Mutating a minibinder against an AsnC/Lrp ligand-binding domain

The surface that the binder covers on its target, an AsnC/Lrp transcription regulator ligand-binding domain-containing protein, consists of an exposed β-strand, a neighbouring helical stretch and the loop between them. The 74-residue minibinder lays its first strand alongside the target's strand and rests its second helix against the helical stretch.

Target sequence: MILGHRLRLDPAKLGRGLQALLSVQVRPHRRELVGPFVERIRALPESLTVFHLTGPDDYLVHVAVADMTDLQRLVLDEFTSRREVARVETRLIFQQWDCGPMLPPSPTAQTG

Starting binder: GRSYEQVFRLEKNGIPFKTTFSFDDGRVTPRFEGEPENRRIARRFYREAQRQTRNPARIAFLLVEKLYNYLLNQ

Co-folded model of the target and the binder:
Amino acid sequence: MILGHRLRLDPAKLGRGLQALLSVQVRPHRRELVGPFVERIRALPESLTVFHLTGPDDYLVHVAVADMTDLQRLVLDEFTSRREVARVETRLIFQQWDCGPMLPPSPTAQTG
Amino acid sequence: GRSYEQVFRLEKNGIPFKTTFSFDDGRVTPRFEGEPENRRIARRFYREAQRQTRNPARIAFLLVEKLYNYLLNQ
Repeated sequence: MILGHRLRLDPAKLGRGLQALLSVQVRPHRRELVGPFVERIRALPESLTVFHLTGPDDYLVHVAVADMTDLQRLVLDEFTSRREVARVETRLIFQQWDCGPMLPPSPTAQTG
Repeated sequence: GRSYEQVFRLEKNGIPFKTTFSFDDGRVTPRFEGEPENRRIARRFYREAQRQTRNPARIAFLLVEKLYNYLLNQ
């Protein structure tokens, strides 16, 4: 099954040469707060991927920004400014490697 | 009052830094974790950042920038 084709852009060539992973704790876990928060984060131009985690943090957000000043603005304006955000853990990314295409598992590997 | 934490984790070539900034109604309290040598480096950069600005949130990100640049040169 092929889900489609996507244009993949290098963030550095778009002026977003600094990448980070933001691990976010939301408190309290109320649907009326969490839903709007997630929708806002998904809509940010800086957000590349958002993961909902089993814990201890609720979300992991992969972001790309221009520099450290832009990262500060993003985190302060869109994350720590929100009452529902109790904790943000930031990890800067030095390198990212893309991996090959996803293939189905081999159904016959165990017949030997 | 509102309380939240910002945590920064940076590591390169086996040199780790973890700093936690606890914000409590505008007051900022840093905590430096790790081996004593690494904590001393982080505290030195934090004092440098404090001399550059009095804004607590800006101090936190200046420290992170100093640690990031330090690690790039390791």

All structures and binding effects described here are computed, and none is measured. Each mutant is made from the incumbent, the best design so far, and compared with it. Mutations always refer to the binder.

1. Binding after A57E+R58D is predicted to be better than that of the starting design. Both positions lie in the binder's second helix. E57 rests against target L76 as the alanine does, and D58 takes over the arginine's hydrogen bond to target Q72, whose amide can either donate or accept. The partners are unchanged, so the contacts do not explain the gain, though the added negative charge may contribute. Both mutations are carried forward.

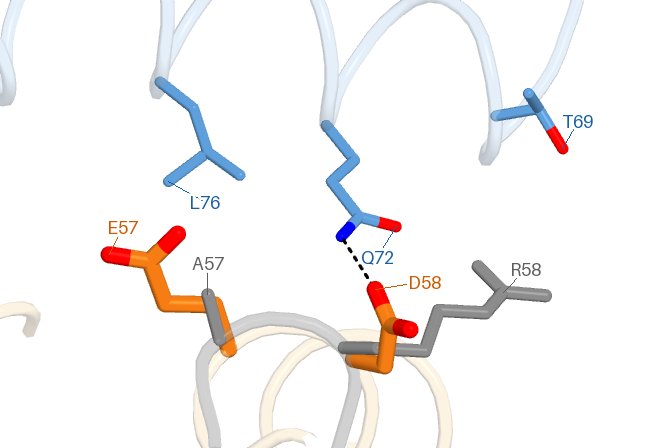
A57E+R58D beside target T69, Q72 and L76, with old side chains in gray, new ones in orange and target residues in blue. Here and below, any dashes link polar atoms that lie close in one sampled model; only those that persist from model to model count as bonds in the text.

2. Mutant E5D+Y68K has a higher predicted affinity than the incumbent. In the first strand, D5 keeps its backbone hydrogen bonds to target A86 and V88 and still touches target R87, but the salt bridge to that arginine is lost. In the second helix, K68 lies against target M68, L92 and F94, as lysine's long hydrocarbon stem allows, without the tyrosine's contact with target L18. Binder Q6 also eases away from target T80. These losses offer no evident reason for the gain, but the pair joins the incumbent.

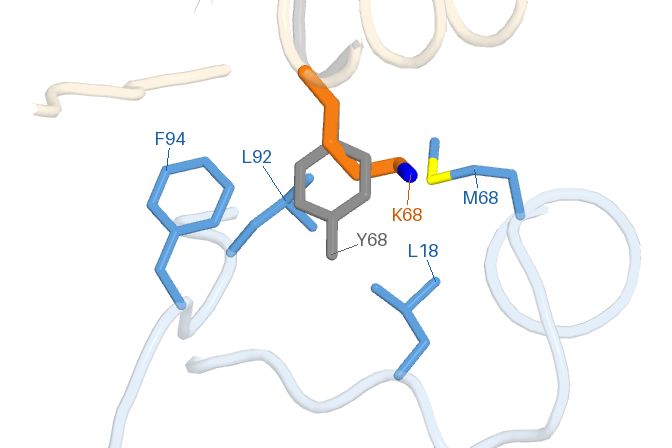
Y68K with target L18, M68, L92 and F94.

3. The next change is R2Q+D58Y, and the predicted outcome is a steep decline. In the incumbent, binder R2 reaches from a loop to hydrogen-bond with the backbone of target T80, R82 and V85, while D58 bonds to target Q72. Glutamine lacks arginine's reach and array of donors, and tyrosine is far bulkier than aspartate. Either could be responsible, since the mutant cannot be placed reliably on the target. It is discarded.

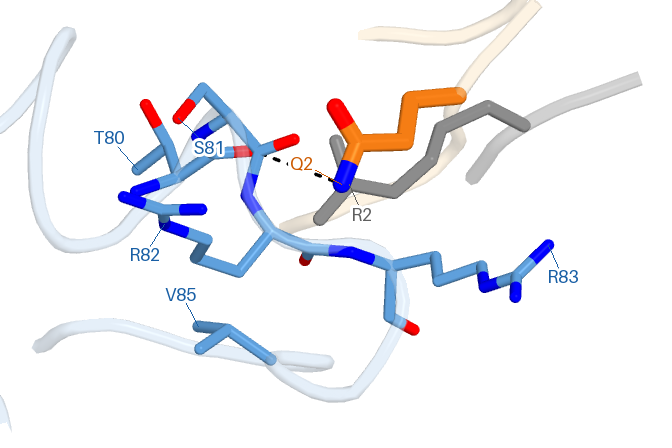
R2Q with target T80, S81, R82, R83 and V85.

4. Predicted binding after R9Y+E57N is far worse than the incumbent's. Binder R9, in the first strand, forms a salt bridge with target E89, despite lying near the like-charged target R91. Tyrosine preserves the backbone bond to target T90 and the contact with R91, but cannot form the bridge. N57 still touches target L76. The lost charge pair is the more visible suspect, and neither mutation is kept.

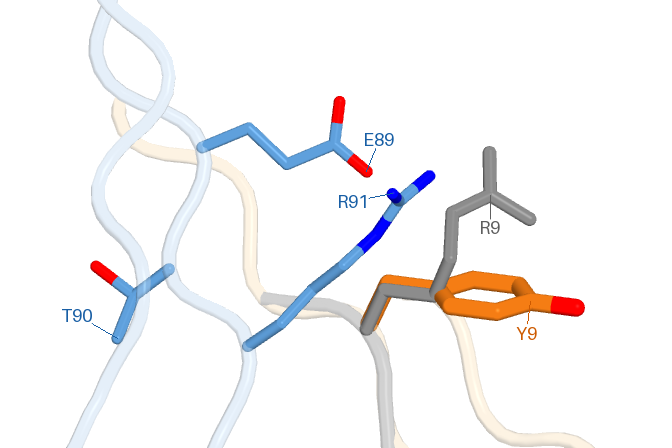
R9Y with target E89, T90 and R91.

5. For R9V+E65D, computed affinity is much lower. Valine suits a strand and touches target E89 and R91, but again the salt bridge is gone. D65, in the second helix, stays against target M68. Elsewhere, binder K12 and L71 lose target F94, while binder D5 gains a salt bridge to target R87, which apparently does not compensate. The incumbent stands.

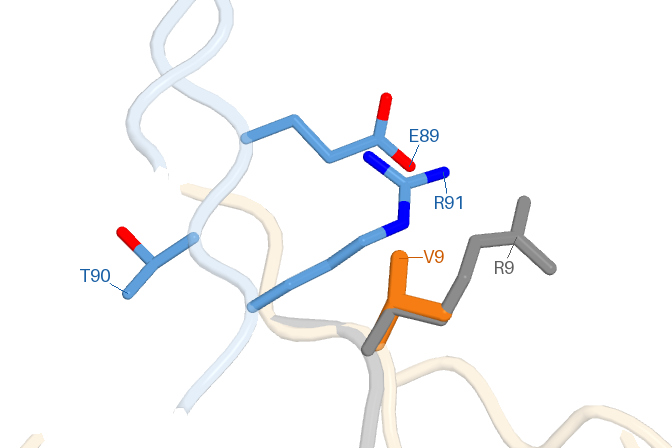
R9V with target E89, T90 and R91.

6. With R9G+K12M, the predicted result is a large loss of binding. Glycine retains only the backbone bond to target T90, and M12, further along the strand, lacks the lysine's steady contact with target F94. Binder L10 leaves target L92 and binder L71 leaves F94, although binder K18 now pairs with target E89. This end of the interface seems to loosen, perhaps helped by glycine's flexibility. The mutant is dropped.

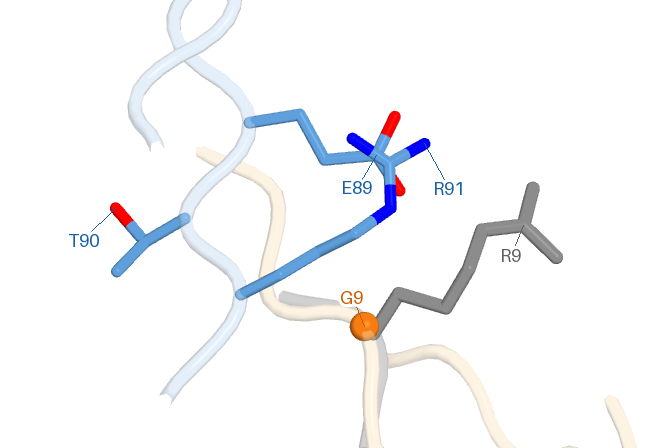
R9G with target E89, T90 and R91.

7. Binding after Y4T+R9H is expected to be far weaker. No dependable bound arrangement emerges. Threonine removes the first-strand ring that covers target T80 and A86, and histidine, short and mostly uncharged, is a poor substitute for arginine opposite target E89. Every replacement of R9 so far accompanies a large decline, which suggests that it matters, though each comes with a second mutation. The incumbent is retained.

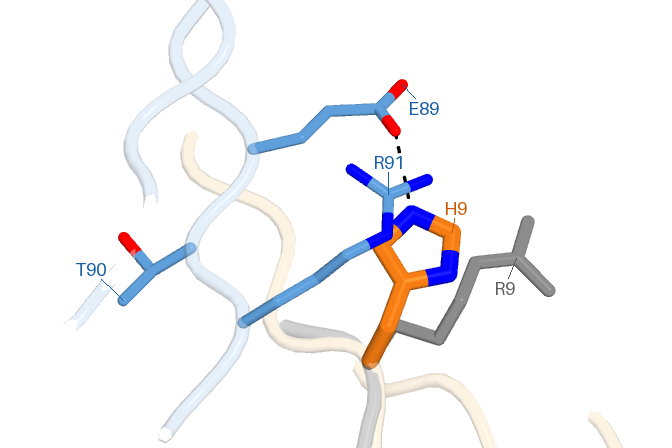
R9H with target E89, T90 and R91.

8. Mutant V64A shows higher predicted affinity than the incumbent. The valine, in the second helix, presses on target M68, whereas alanine only grazes it. Meanwhile binder R9 adds close packing to its salt bridge with target E89. Trimming a branched side chain may let the binder settle more comfortably, and alanine also favors helix formation. V64A is carried forward.

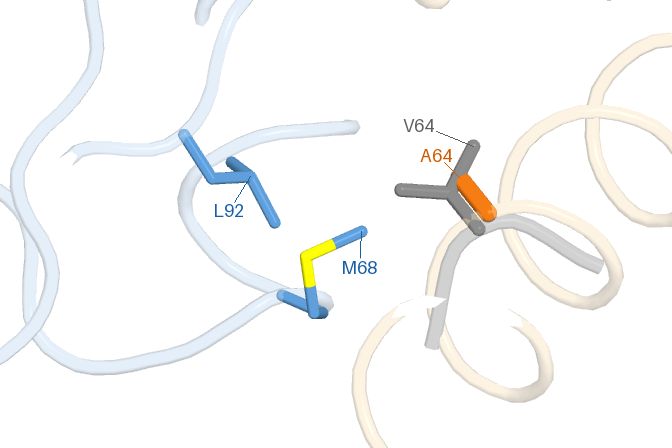
V64A with target M68 and L92.

9. The binder next receives Q6R+E11R, and predicted binding falls sharply. Both first-strand positions are marginal contacts in the incumbent: Q6 skims target V75, L76, T80 and V88, and E11 skims target F94. The mutant has no reliable docked position. Extra positive charge may be unwelcome along a target strand bearing R87 and R91, or beside the largely nonpolar patch at position 6. Both mutations are rejected.

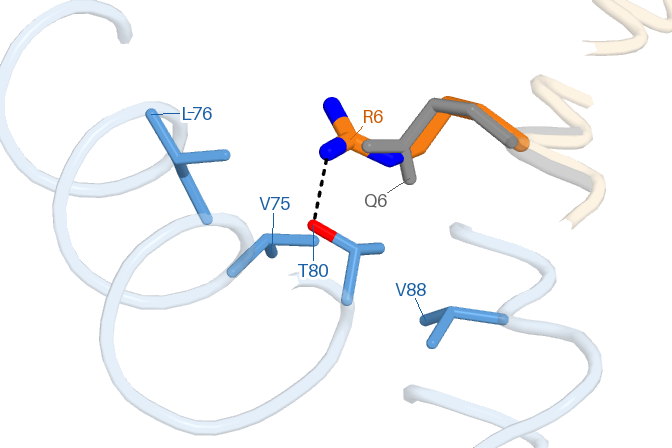
Q6R with target V75, L76, T80 and V88.

10. Modelled binding after S3N+E65K is on par with the incumbent's. N3, at the start of the first strand, brushes target V85 and A86 as lightly as serine does. K65 lies against target M68 just as glutamate does. The tolerated charge reversal suggests that this contact uses the side chain's stem more than its tip. The incumbent stays.

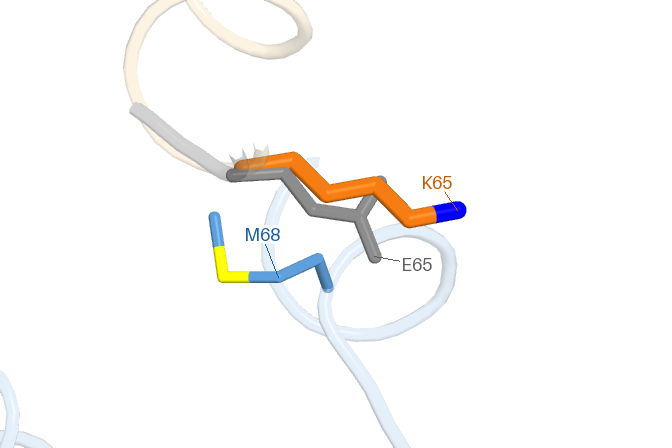
E65K with target M68.

11. Mutant F61W has a predicted affinity similar to the incumbent's. The phenylalanine, in the second helix, sits on target L71, Q72, V75 and L76. Tryptophan keeps the first three and trades L76 for target M68. Binder Q6 gains a hydrogen bond to target T90, while binder R2 loses its packing on target R83. This mostly hydrophobic patch appears to accept either ring, and F61 is retained.

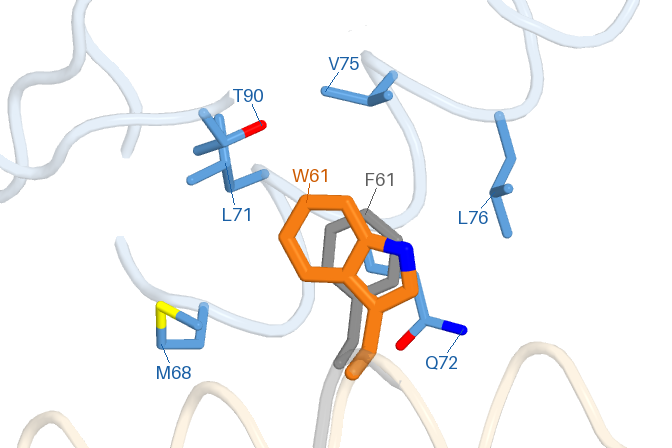
F61W with target M68, L71, Q72, V75, L76 and T90.

12. The pair Q6W+L10V brings a large predicted decline. W6 packs against target V88 and T90 and hydrogen-bonds to T90, but the shorter V10 no longer holds target L92. Binder F8 picks up L92, while binder R2, V7 and K12 lose packing on target R83, R87 and F94, respectively. A bulky ring and a shortened leucine may together disturb the seating of the strand. Neither is adopted.

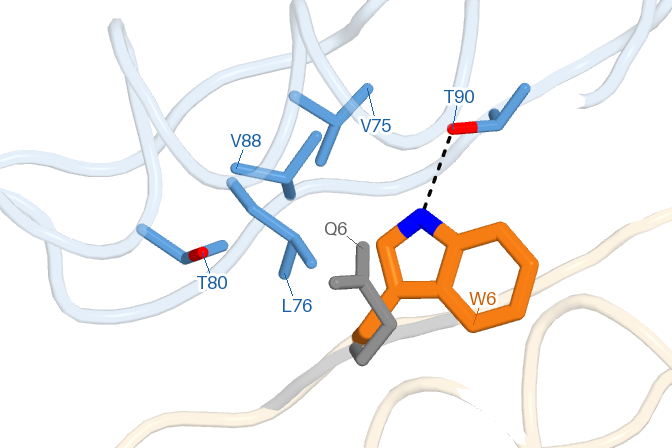
Q6W with target V75, L76, T80, V88 and T90.

13. Binding after F8Y+D58E is computed to be far worse. Y8, in the first strand, meets target T90 as phenylalanine does, while E58 loses the hydrogen bond to target Q72 and hardly reaches it. That loss, or a poorly accommodated tyrosine hydroxyl, could contribute, but the contacts do not fully explain so large an effect from conservative substitutions. The incumbent is unchanged.

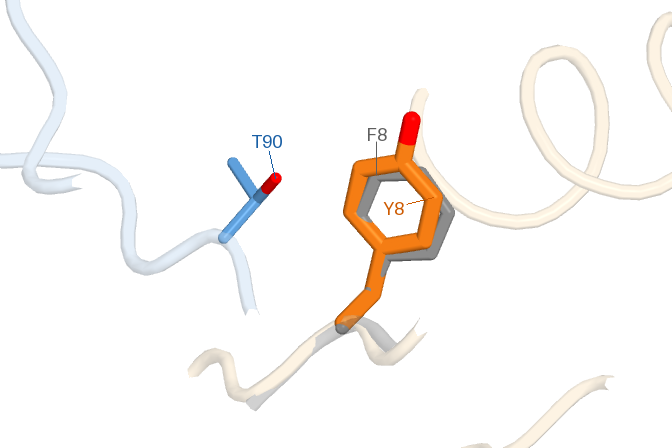
F8Y with target T90.

14. For Q6M+F61R, predicted affinity is far lower. The mutant finds no trustworthy placement. Methionine removes the polar tip at position 6, and arginine puts a charge where F61 covers target L71, V75 and L76. Losing the aromatic ring is a plausible cause, though Q6 is also replaced in two earlier mutants that fare poorly. The pair is set aside.

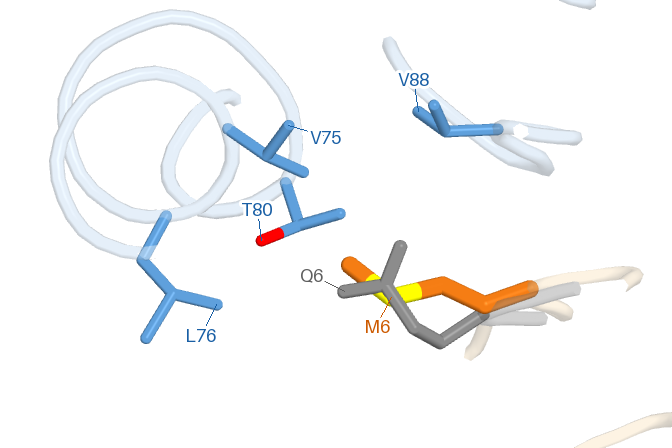
Q6M laid onto the earlier design's pose, with target V75, L76, T80 and V88.

15. Introducing D5L+E65W leads to a marked drop in predicted binding. L5 keeps the backbone bonds to target A86 and V88 and the contact with target R87, and W65 still touches target M68. The contacts therefore leave the drop unexplained. Removing negative charge near R87, or placing greasy side chains at partly exposed sites, might be costly. The incumbent holds.

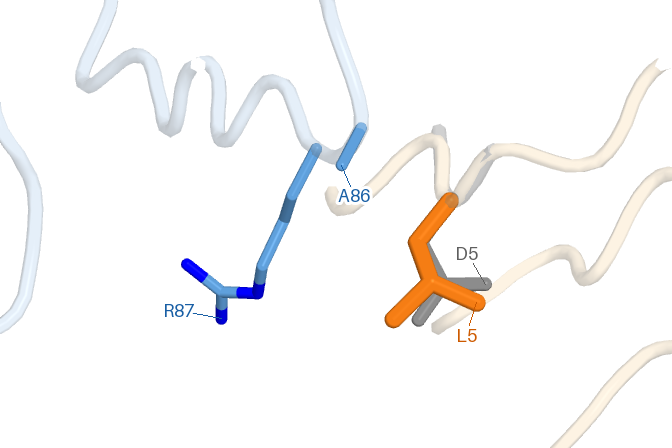
D5L with target A86 and R87.

16. Predicted binding after E65D is about level with the incumbent's. Aspartate maintains the contact with target M68. Its neutrality here points to R9V as the likelier cause of the decline in mutant 5, although that mutant lacks V64A. E65 is kept.

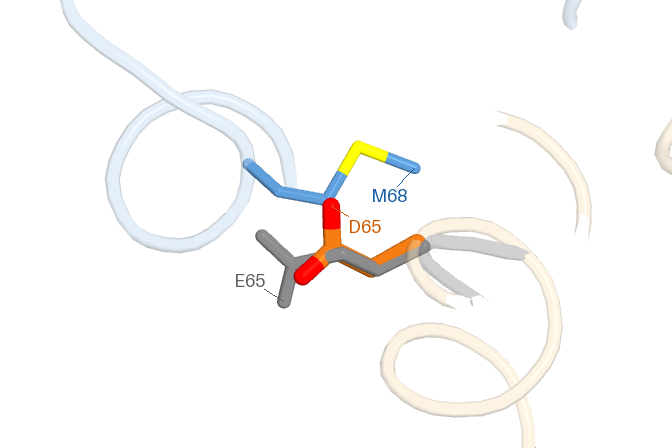
E65D with target M68.

The best design overall is mutant 8, which carries E5D+A57E+R58D+V64A+Y68K. It is predicted to bind far better than the starting design, and its interface is modelled with confidence.

Final binder: GRSYDQVFRLEKNGIPFKTTFSFDDGRVTPRFEGEPENRRIARRFYREAQRQTRNPEDIAFLLAEKLKNYLLNQ

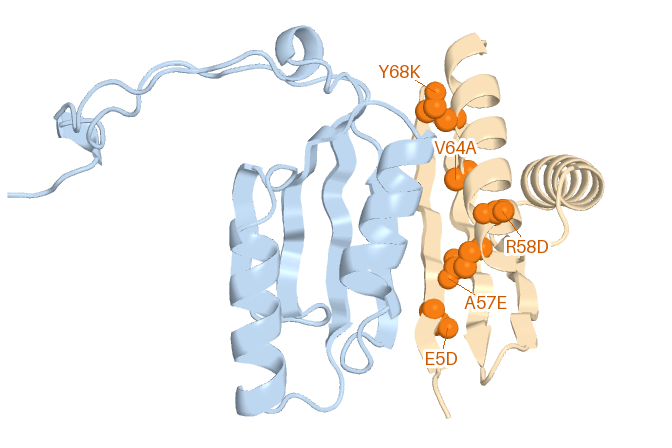
The whole final complex, with the target in pale blue, the binder in pale orange and the side chains that differ from the start as orange spheres.

The predictions favor a binder that pairs its backbone, through positions 5, 7 and 9, with target A86, V88 and T90. Along this segment they favor arginine at 9 opposite target E89, arginine at 2 against the target backbone at T80, R82 and V85, rings at 4 and 8, and leucine at 10 on target L92. Aspartate at 5 and glutamine at 6 complete the preferred strand. These preferences come from paired mutations, so individual contributions remain uncertain.

On the binder's helix, the predictions favor an aromatic residue at 61 over target L71 and V75, small alanine at 64, and the combination of E57 and D58 beside target L76 and Q72. Binder K12, K68, L71 and L72 gather around target F94. Position 65 accepts glutamate, aspartate or lysine. The changes to avoid, by the same predictions, are removing the arginines at 2 and 9, adding positive charge at 6, 11 or 61, and adding hydrophobic bulk at 5, 6 or 65 merely to enlarge the contact surface.